# Side-chain requirements for a minibinder against a Herbaspirillum DUF1488 protein

This site on a DUF1488 domain-containing protein from Herbaspirillum poses a mixed chemical problem: aliphatic helical surface lies beside charged side chains and loops with exposed backbone. A partner, here a three-helix minibinder of 94 residues, must displace water without stranding polar groups. All structures and binding effects described here are computed, not measured.

Target sequence: MNASYPCLTAEGLFFELSCGGESLLFRLSPEALTLLSQRCTYAMDAFNLYRAHEALIHLTARIVALENKSLPHILLDRCHFEADAAIHRAASQRLPTLPS

Starting binder: LRELADELQAGAERARRHRARDIPRNPVVASYLRTHERLLRQFRQVADEYERAAAAGRSGRIPEAESRRQRQAALKRLLKLLTNQEALLTALAQ

Predicted complex (target, then binder):
Amino acid sequence: MNASYPCLTAEGLFFELSCGGESLLFRLSPEALTLLSQRCTYAMDAFNLYRAHEALIHLTARIVALENKSLPHILLDRCHFEADAAIHRAASQRLPTLPS
Amino acid sequence: LRELADELQAGAERARRHRARDIPRNPVVASYLRTHERLLRQFRQVADEYERAAAAGRSGRIPEAESRRQRQAALKRLLKLLTNQEALLTALAQ
């Protein structure tokens, strides 16, 4: 088995993360990947999306694991990554060139 | 949860230092940093709510179903705050 994580499957992107001294397996769902892709200026493959949002994905995983540790893998789904539309819109629209 | 809040605080402090000269000269940058700091304070408040609900459930001061409801509501709020903070930090990196 050449499995190194992260690993893309039809069910999503699997990754491992050390949480409290345990290596836990997470699955980033296709729906969550789609949500994260909407925050990019153009389409990216799943690995590039993972790398671009790695810090958010890892912090989210640690919070979810507080209540959901005992499965073969822990699901990170779309609902775990939803932002307020106003903040997201402002972030993408209102940062043109800053004056020096 | 305390560790996560500390990581977010350190990130906010780095962003403030990185943009320090822009803050008095660019009201958009100052506004985004102020919003991020407000979201961090809310994150710490909700993290405290999570911990209190967990402790109350363990001690039997509230029923487990009530503790679980409060913990899940707090977690949902924490995740939204985290995503909102990441969106702001991404915008500030432009």
């Amino acid at each position: 088995m050449n499995a190194s994580y992260p690993c893309l499957t039809a069910e999503g992107l699997f990754f491992e993360l050390s949480c409290g001294g345990e290596s836990l397996l997470f699955r980033l769902s296709p729906e969550a990947l789609t949500l994260l892709s909407q925050r990019c200026t153009y389409a990216m493959d799943a690995f590039n999306l993972y790398r671009a949002h790695e810090a958010l994905i890892h912090l989210t995983a640690r919070i979810v694991a507080l209540e959901n540790k005992s499965l073969p893998h822990i699901l990170l789904d779309r609902c775990h990554f939803e932002a307020d539309a106003a903040i997201h819109r402002a972030a993408s629209q209102r940062l043109p060139t800053l004056p020096s | 949860l305390r560790e996560l809040a500390d990581e977010l605080q350190a990130g906010a402090e780095r962003a403030r230092r990185h943009r320090a000269r822009d803050i008095p000269r660019n009201p958009v940058v100052a506004s985004y940093l102020r919003t991020h700091e407000r979201l961090l304070r809310q994150f710490r408040q909700v993290a405290d709510e999570y911990e209190r609900a967990a402790a109350a459930g363990r001690s039997g001061r509230i029923p487990e179903a009530e503790s679980r409801r409060q913990r899940q509501a707090a977690l949902k709020r924490l995740l939204k705050l985290l995503t909102n903070q990441e969106a702001l930090l991404t915008a500030l990196a432009q």

Each mutant is built on and compared with the working design, the best so far. Residues belong to the binder unless labelled as the target's.

## 1. L79A

L79, in helix 3, rests against target T60, I63, V64 and H80. The L79A mutant is predicted to bind less tightly than the working design and is set aside. Its placement is uncertain, but alanine presumably leaves this largely nonpolar patch underfilled.

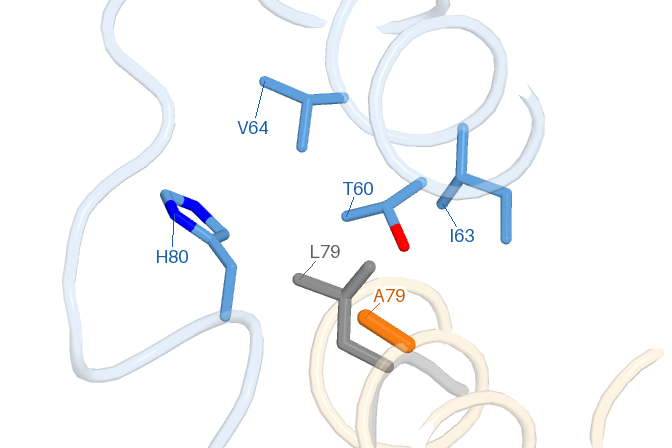
L79A, with the old side chain gray, the new one orange, and target T60, I63, V64 and H80 blue. Only one of the repeated predictions is pictured each time, with dashes for its possible hydrogen bonds; some don't hold up in repeat predictions, and the text doesn't count them.

## 2. L79D+T83D

L79 covers that same patch, while T83, a turn along, meets target F81, E82 and A83. Predicted binding is far weaker, and the pair is dropped. No reliable pose emerges. Burying carboxylates, one near target E82, is probably costly, although their effects cannot be separated.

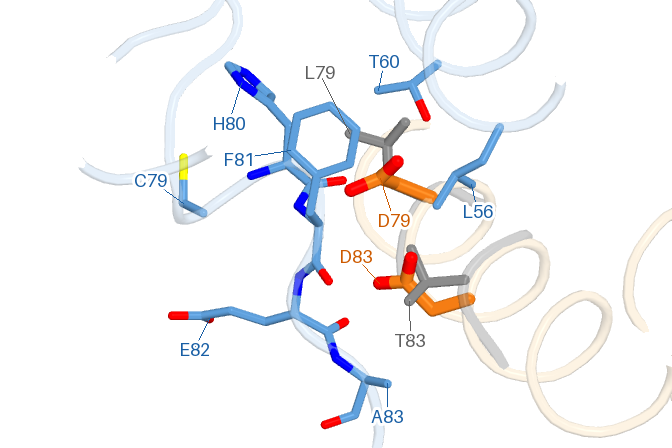
L79D+T83D laid onto the earlier pose, with target T60, H80, F81, E82 and A83.

## 3. L4I

L4, in helix 1, contacts target L59 and I63. Per the model, L4I greatly boosts affinity, and it enters the working design. I4 keeps both contacts and adds target R62. Its branching may fit this helical surface better, though the contact change is modest for so large an effect.

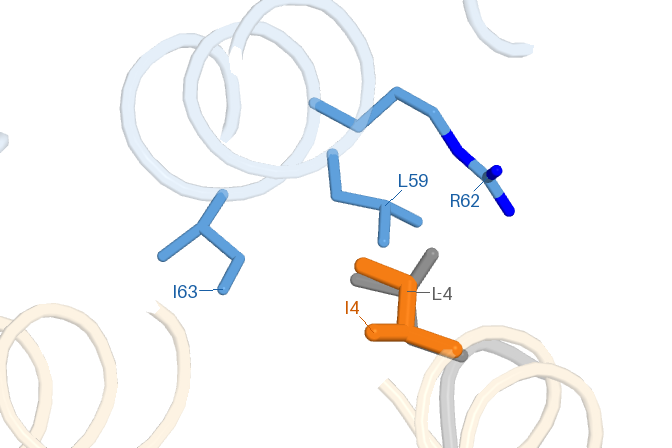
L4I beside target L59, R62 and I63.

## 4. T83N+N84G

In helix 3, T83 touches target F81, E82 and A83, while N84 hydrogen-bonds to target D84 and touches target I87. After T83N+N84G, computed affinity is about the same, and the working design stands. N83 hydrogen-bonds to target R39 and the target H80 backbone, whereas G84 makes only glancing contact. Gains and losses may cancel.

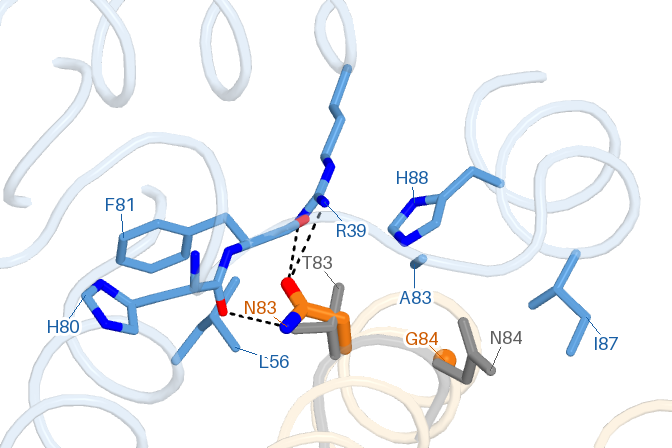
T83N+N84G with target R39, H80, F81, A83 and I87.

## 5. A91M

A91, late in helix 3, faces the target's own A91. Predicted binding is essentially preserved in A91M, which is not adopted. Methionine also reaches target L95, but this peripheral contact may only repay the cost of ordering a flexible side chain.

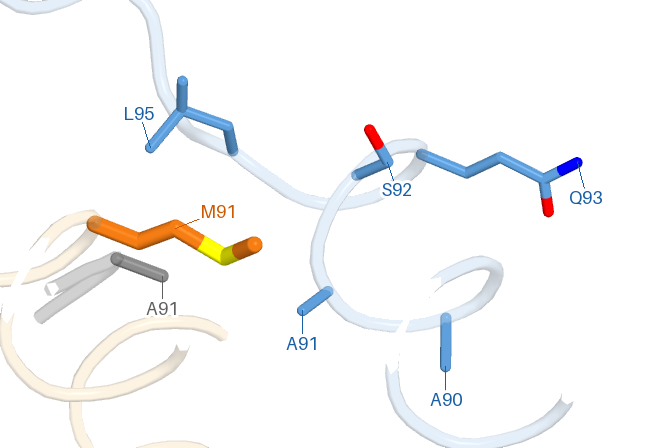
A91M near target A91 and L95.

## 6. Q72M+L79S

Q72, in helix 3, grazes target E67, and L79 covers target T60, I63, V64 and H80. The modelled effect is unfavorable, so neither substitution is kept. M72 lies against target E67, but S79 retains only target H80. As with L79A, lost nonpolar bulk is the likely cause.

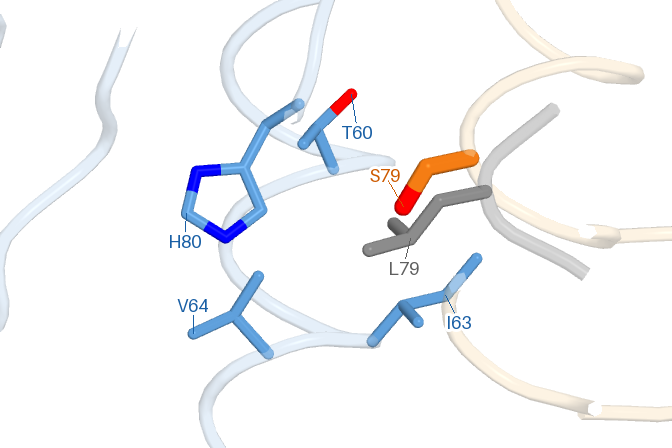
L79S with target T60, I63, V64 and H80.

## 7. V28Q+N84G

V28, in helix 2, touches target L95, and N84 hydrogen-bonds to target D84. The mutant is expected to bind about as tightly as the working design, which stays. Q28 meets target R94, G84 loses the hydrogen bonds, and Y32 gains others to the target backbone at A91 and R94. The N84 bonds appear replaceable.

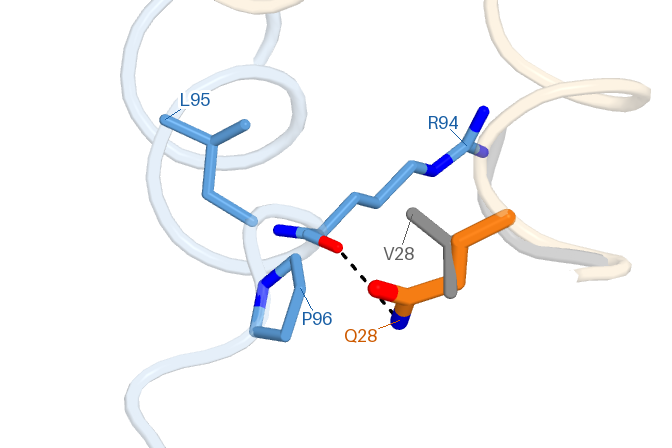
V28Q, with the old binder laid onto the new pose, near target R94, L95 and P96.

## 8. Y32M+L75I

Y32, in helix 2, hydrogen-bonds to the target A90 backbone and touches target L95; L75, in helix 3, lies against target E67. Computed binding is stronger, and both substitutions are carried forward. M32 contacts target A91 and L95, I75 meets target I63 and L66, and L78 now reaches target I63. Better nonpolar matching plausibly helps, but neither substitution can be credited alone.

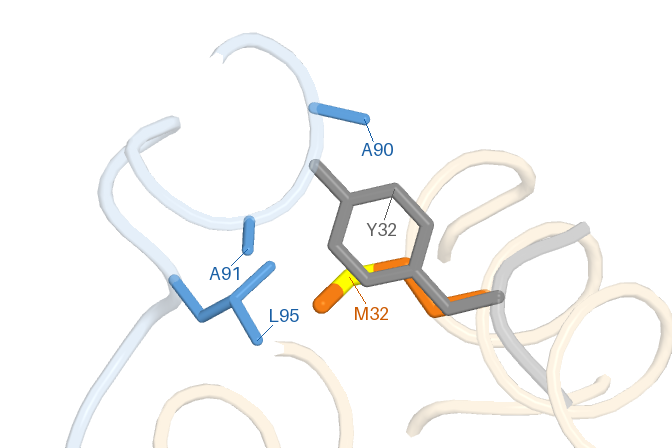
Y32M beside target A90, A91 and L95.

## 9. Y50F+R71A

Y50, in helix 2, touches target L66 and hydrogen-bonds to target E67, with which R71 of helix 3 forms a salt bridge. Per the model, the pair sharply lowers affinity, and it is discarded. The mutant cannot be placed with confidence. Removing both hydroxyl and guanidinium probably leaves the target carboxylate without polar partners.

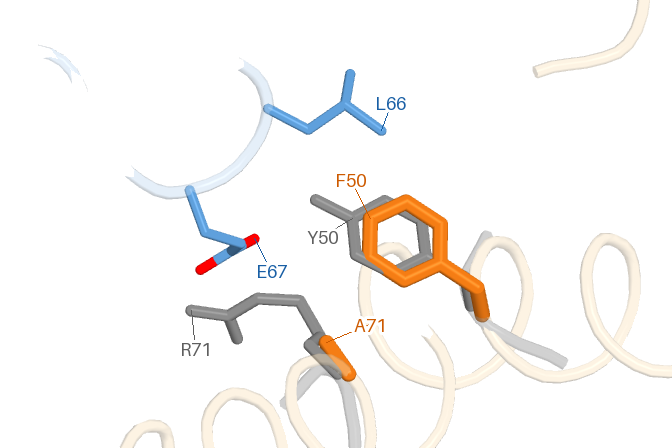
Y50F+R71A laid onto the earlier pose, with target L66 and E67.

## 10. T83R+E86N

In helix 3, T83 now touches target A83, and E86 lies along target L56 and L59. After T83R+E86N, predicted affinity is lower, and the working design is unchanged. R83 hydrogen-bonds to the target backbone at C79 and E82, N86 keeps only target L56, and L79 loses target H80. Lost packing may outweigh the new bonds.

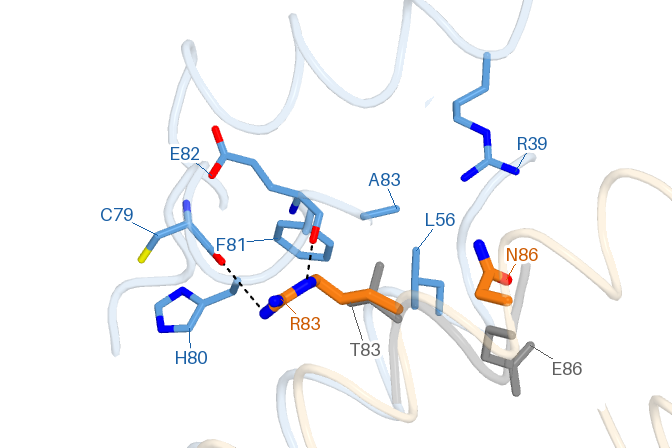
T83R+E86N with target L56, C79, H80, E82 and A83.

## 11. L82M+L92Y

L82, in helix 3, sits against target L56, L59 and T60, while L92, near the C-terminus, brushes target L95. Modelled binding is greatly diminished, and the mutant is dropped. M82 trades target T60 for target I63, and Y92 skims target R94 and P96. The binder shifts, and L88 loses target I87, suggesting that one or both replacements disturb its seating.

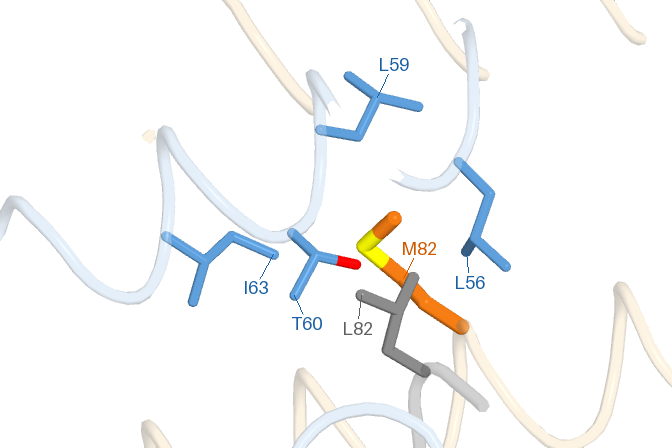
L82M among target L56, L59, T60 and I63.

## 12. L81G+T83N

L81, in helix 3, has no persistent target contact, and T83 touches target A83. The predicted effect is unfavorable, and neither substitution is retained. N83 again bonds to target R39 and H80, but L78, L79 and L82 each lose some packing. Since T83N is tolerated alongside N84G, glycine at 81 may be loosening the helix, although no mutant isolates it.

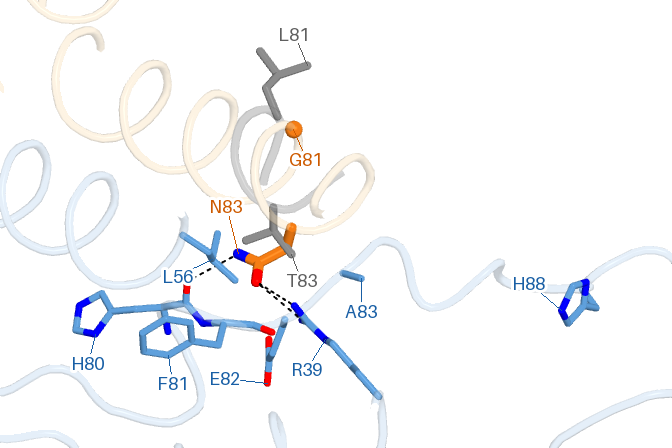
L81G+T83N with target R39, L56, H80 and F81.

## 13. R71H

R71 forms a salt bridge with target E67. Taken alone, R71H is expected to bind less tightly, so arginine stays. H71 still hydrogen-bonds to target E67, but the shorter, mostly neutral histidine probably cannot replace the charge pairing.

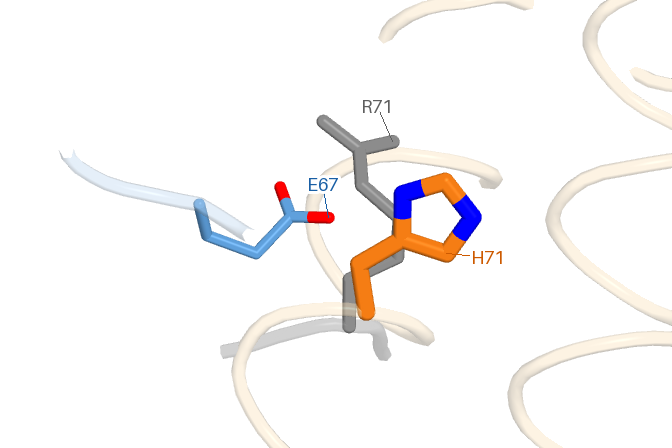
R71H beside target E67.

## 14. E86V+A87L

In helix 3, E86 contacts target L56 and L59, while A87 scarcely reaches target A91. Predicted binding is stronger, and both substitutions join the working design. V86 touches target L56, L87 meets target H88, and K80 regains a salt bridge with target D84. Removing charge beside leucines, adding nonpolar contact, or both may account for the gain.

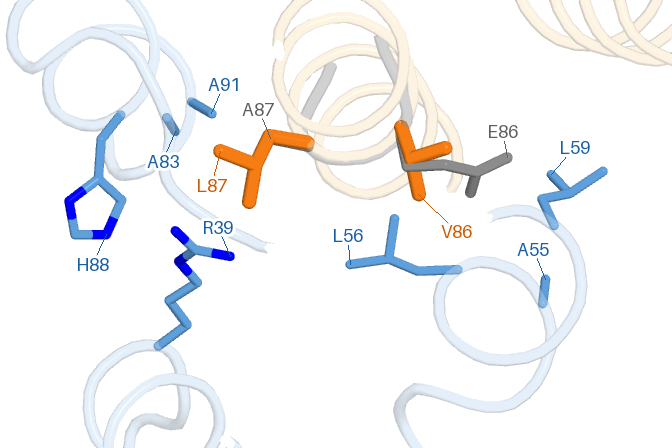
E86V+A87L with target L56, L59, H88 and A91.

## 15. F43N

F43, in helix 2, leans on target I63. Per the model, F43N lowers affinity, and phenylalanine is retained. N43 makes no lasting target contact, and I75 slips away from target E67. The ring probably supplies nonpolar cover that a small amide cannot.

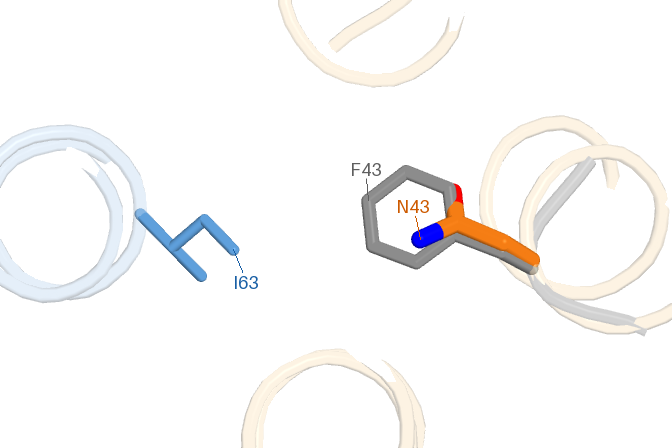
F43N near target I63.

## 16. L1Y+K80Y

L1, in the N-terminal loop, touches target L66, and K80, in helix 3, pairs with target D84. After L1Y+K80Y, computed affinity is far lower, and the pair is rejected. Y1 disengages, while Y80 lies along target E82, A83 and D84, exchanging the salt bridge for a backbone hydrogen bond. R19 and V29 also lose target L95, so the penalty may be spread across the interface.

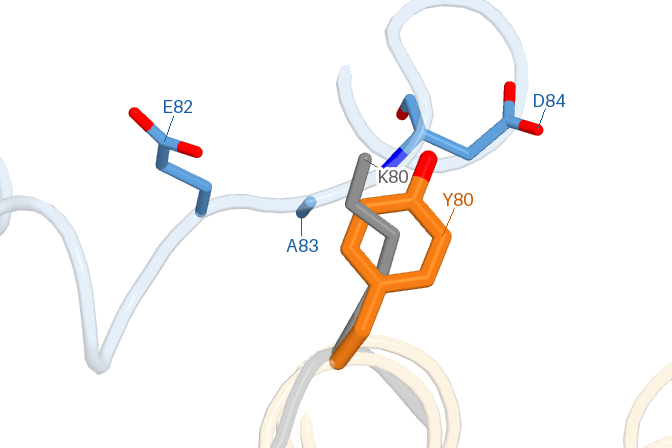
K80Y with target E82, A83 and D84.

## The resulting design and the target's preferences

The best design overall carries L4I+Y32M+L75I+E86V+A87L. It is predicted to bind far better than the start, with a confidently modelled interface.

Final sequence: LREIADELQAGAERARRHRARDIPRNPVVASMLRTHERLLRQFRQVADEYERAAAAGRSGRIPEAESRRQRQAAIKRLLKLLTNQVLLLTALAQ

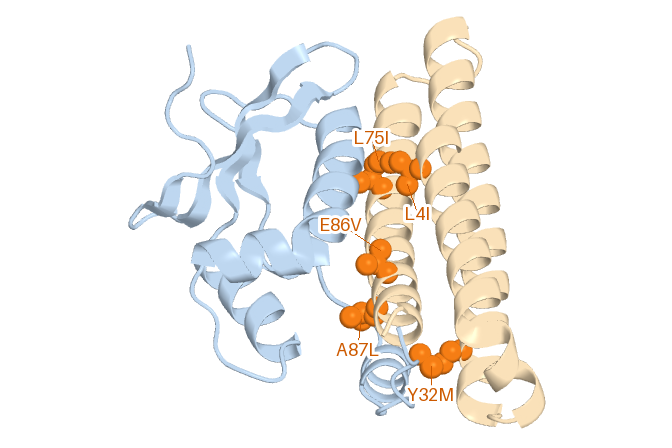
The final complex, with the target pale blue, the binder pale orange, and side chains that differ from the start as orange spheres.

The predictions favor close nonpolar cover of the target helix from L56 to L66, especially around target I63: isoleucine at binder position 4, phenylalanine at 43 and leucine at 79, supported by I75, L78 and L82. Paired substitutions also point to nonpolar side chains at 32, 86 and 87, facing target L95, L56 and H88, respectively.

Around this core, they favor complementary polar groups, most clearly arginine at 71 for target E67, alongside the Y50 hydroxyl. E7 pairs with target R62 and K80 with target D84, though neither is tested alone. Positions 28, 84 and 91 appear more tolerant.

They disfavor small or polar residues at 79, asparagine at 43 and loss of charge at 71. On paired evidence only, they also caution against charge at 83, glycine at 81, methionine at 82 and tyrosine at 1, 80 or 92. Extra hydrogen bonds to the target backbone bring no predicted gain where nonpolar packing is lost in exchange.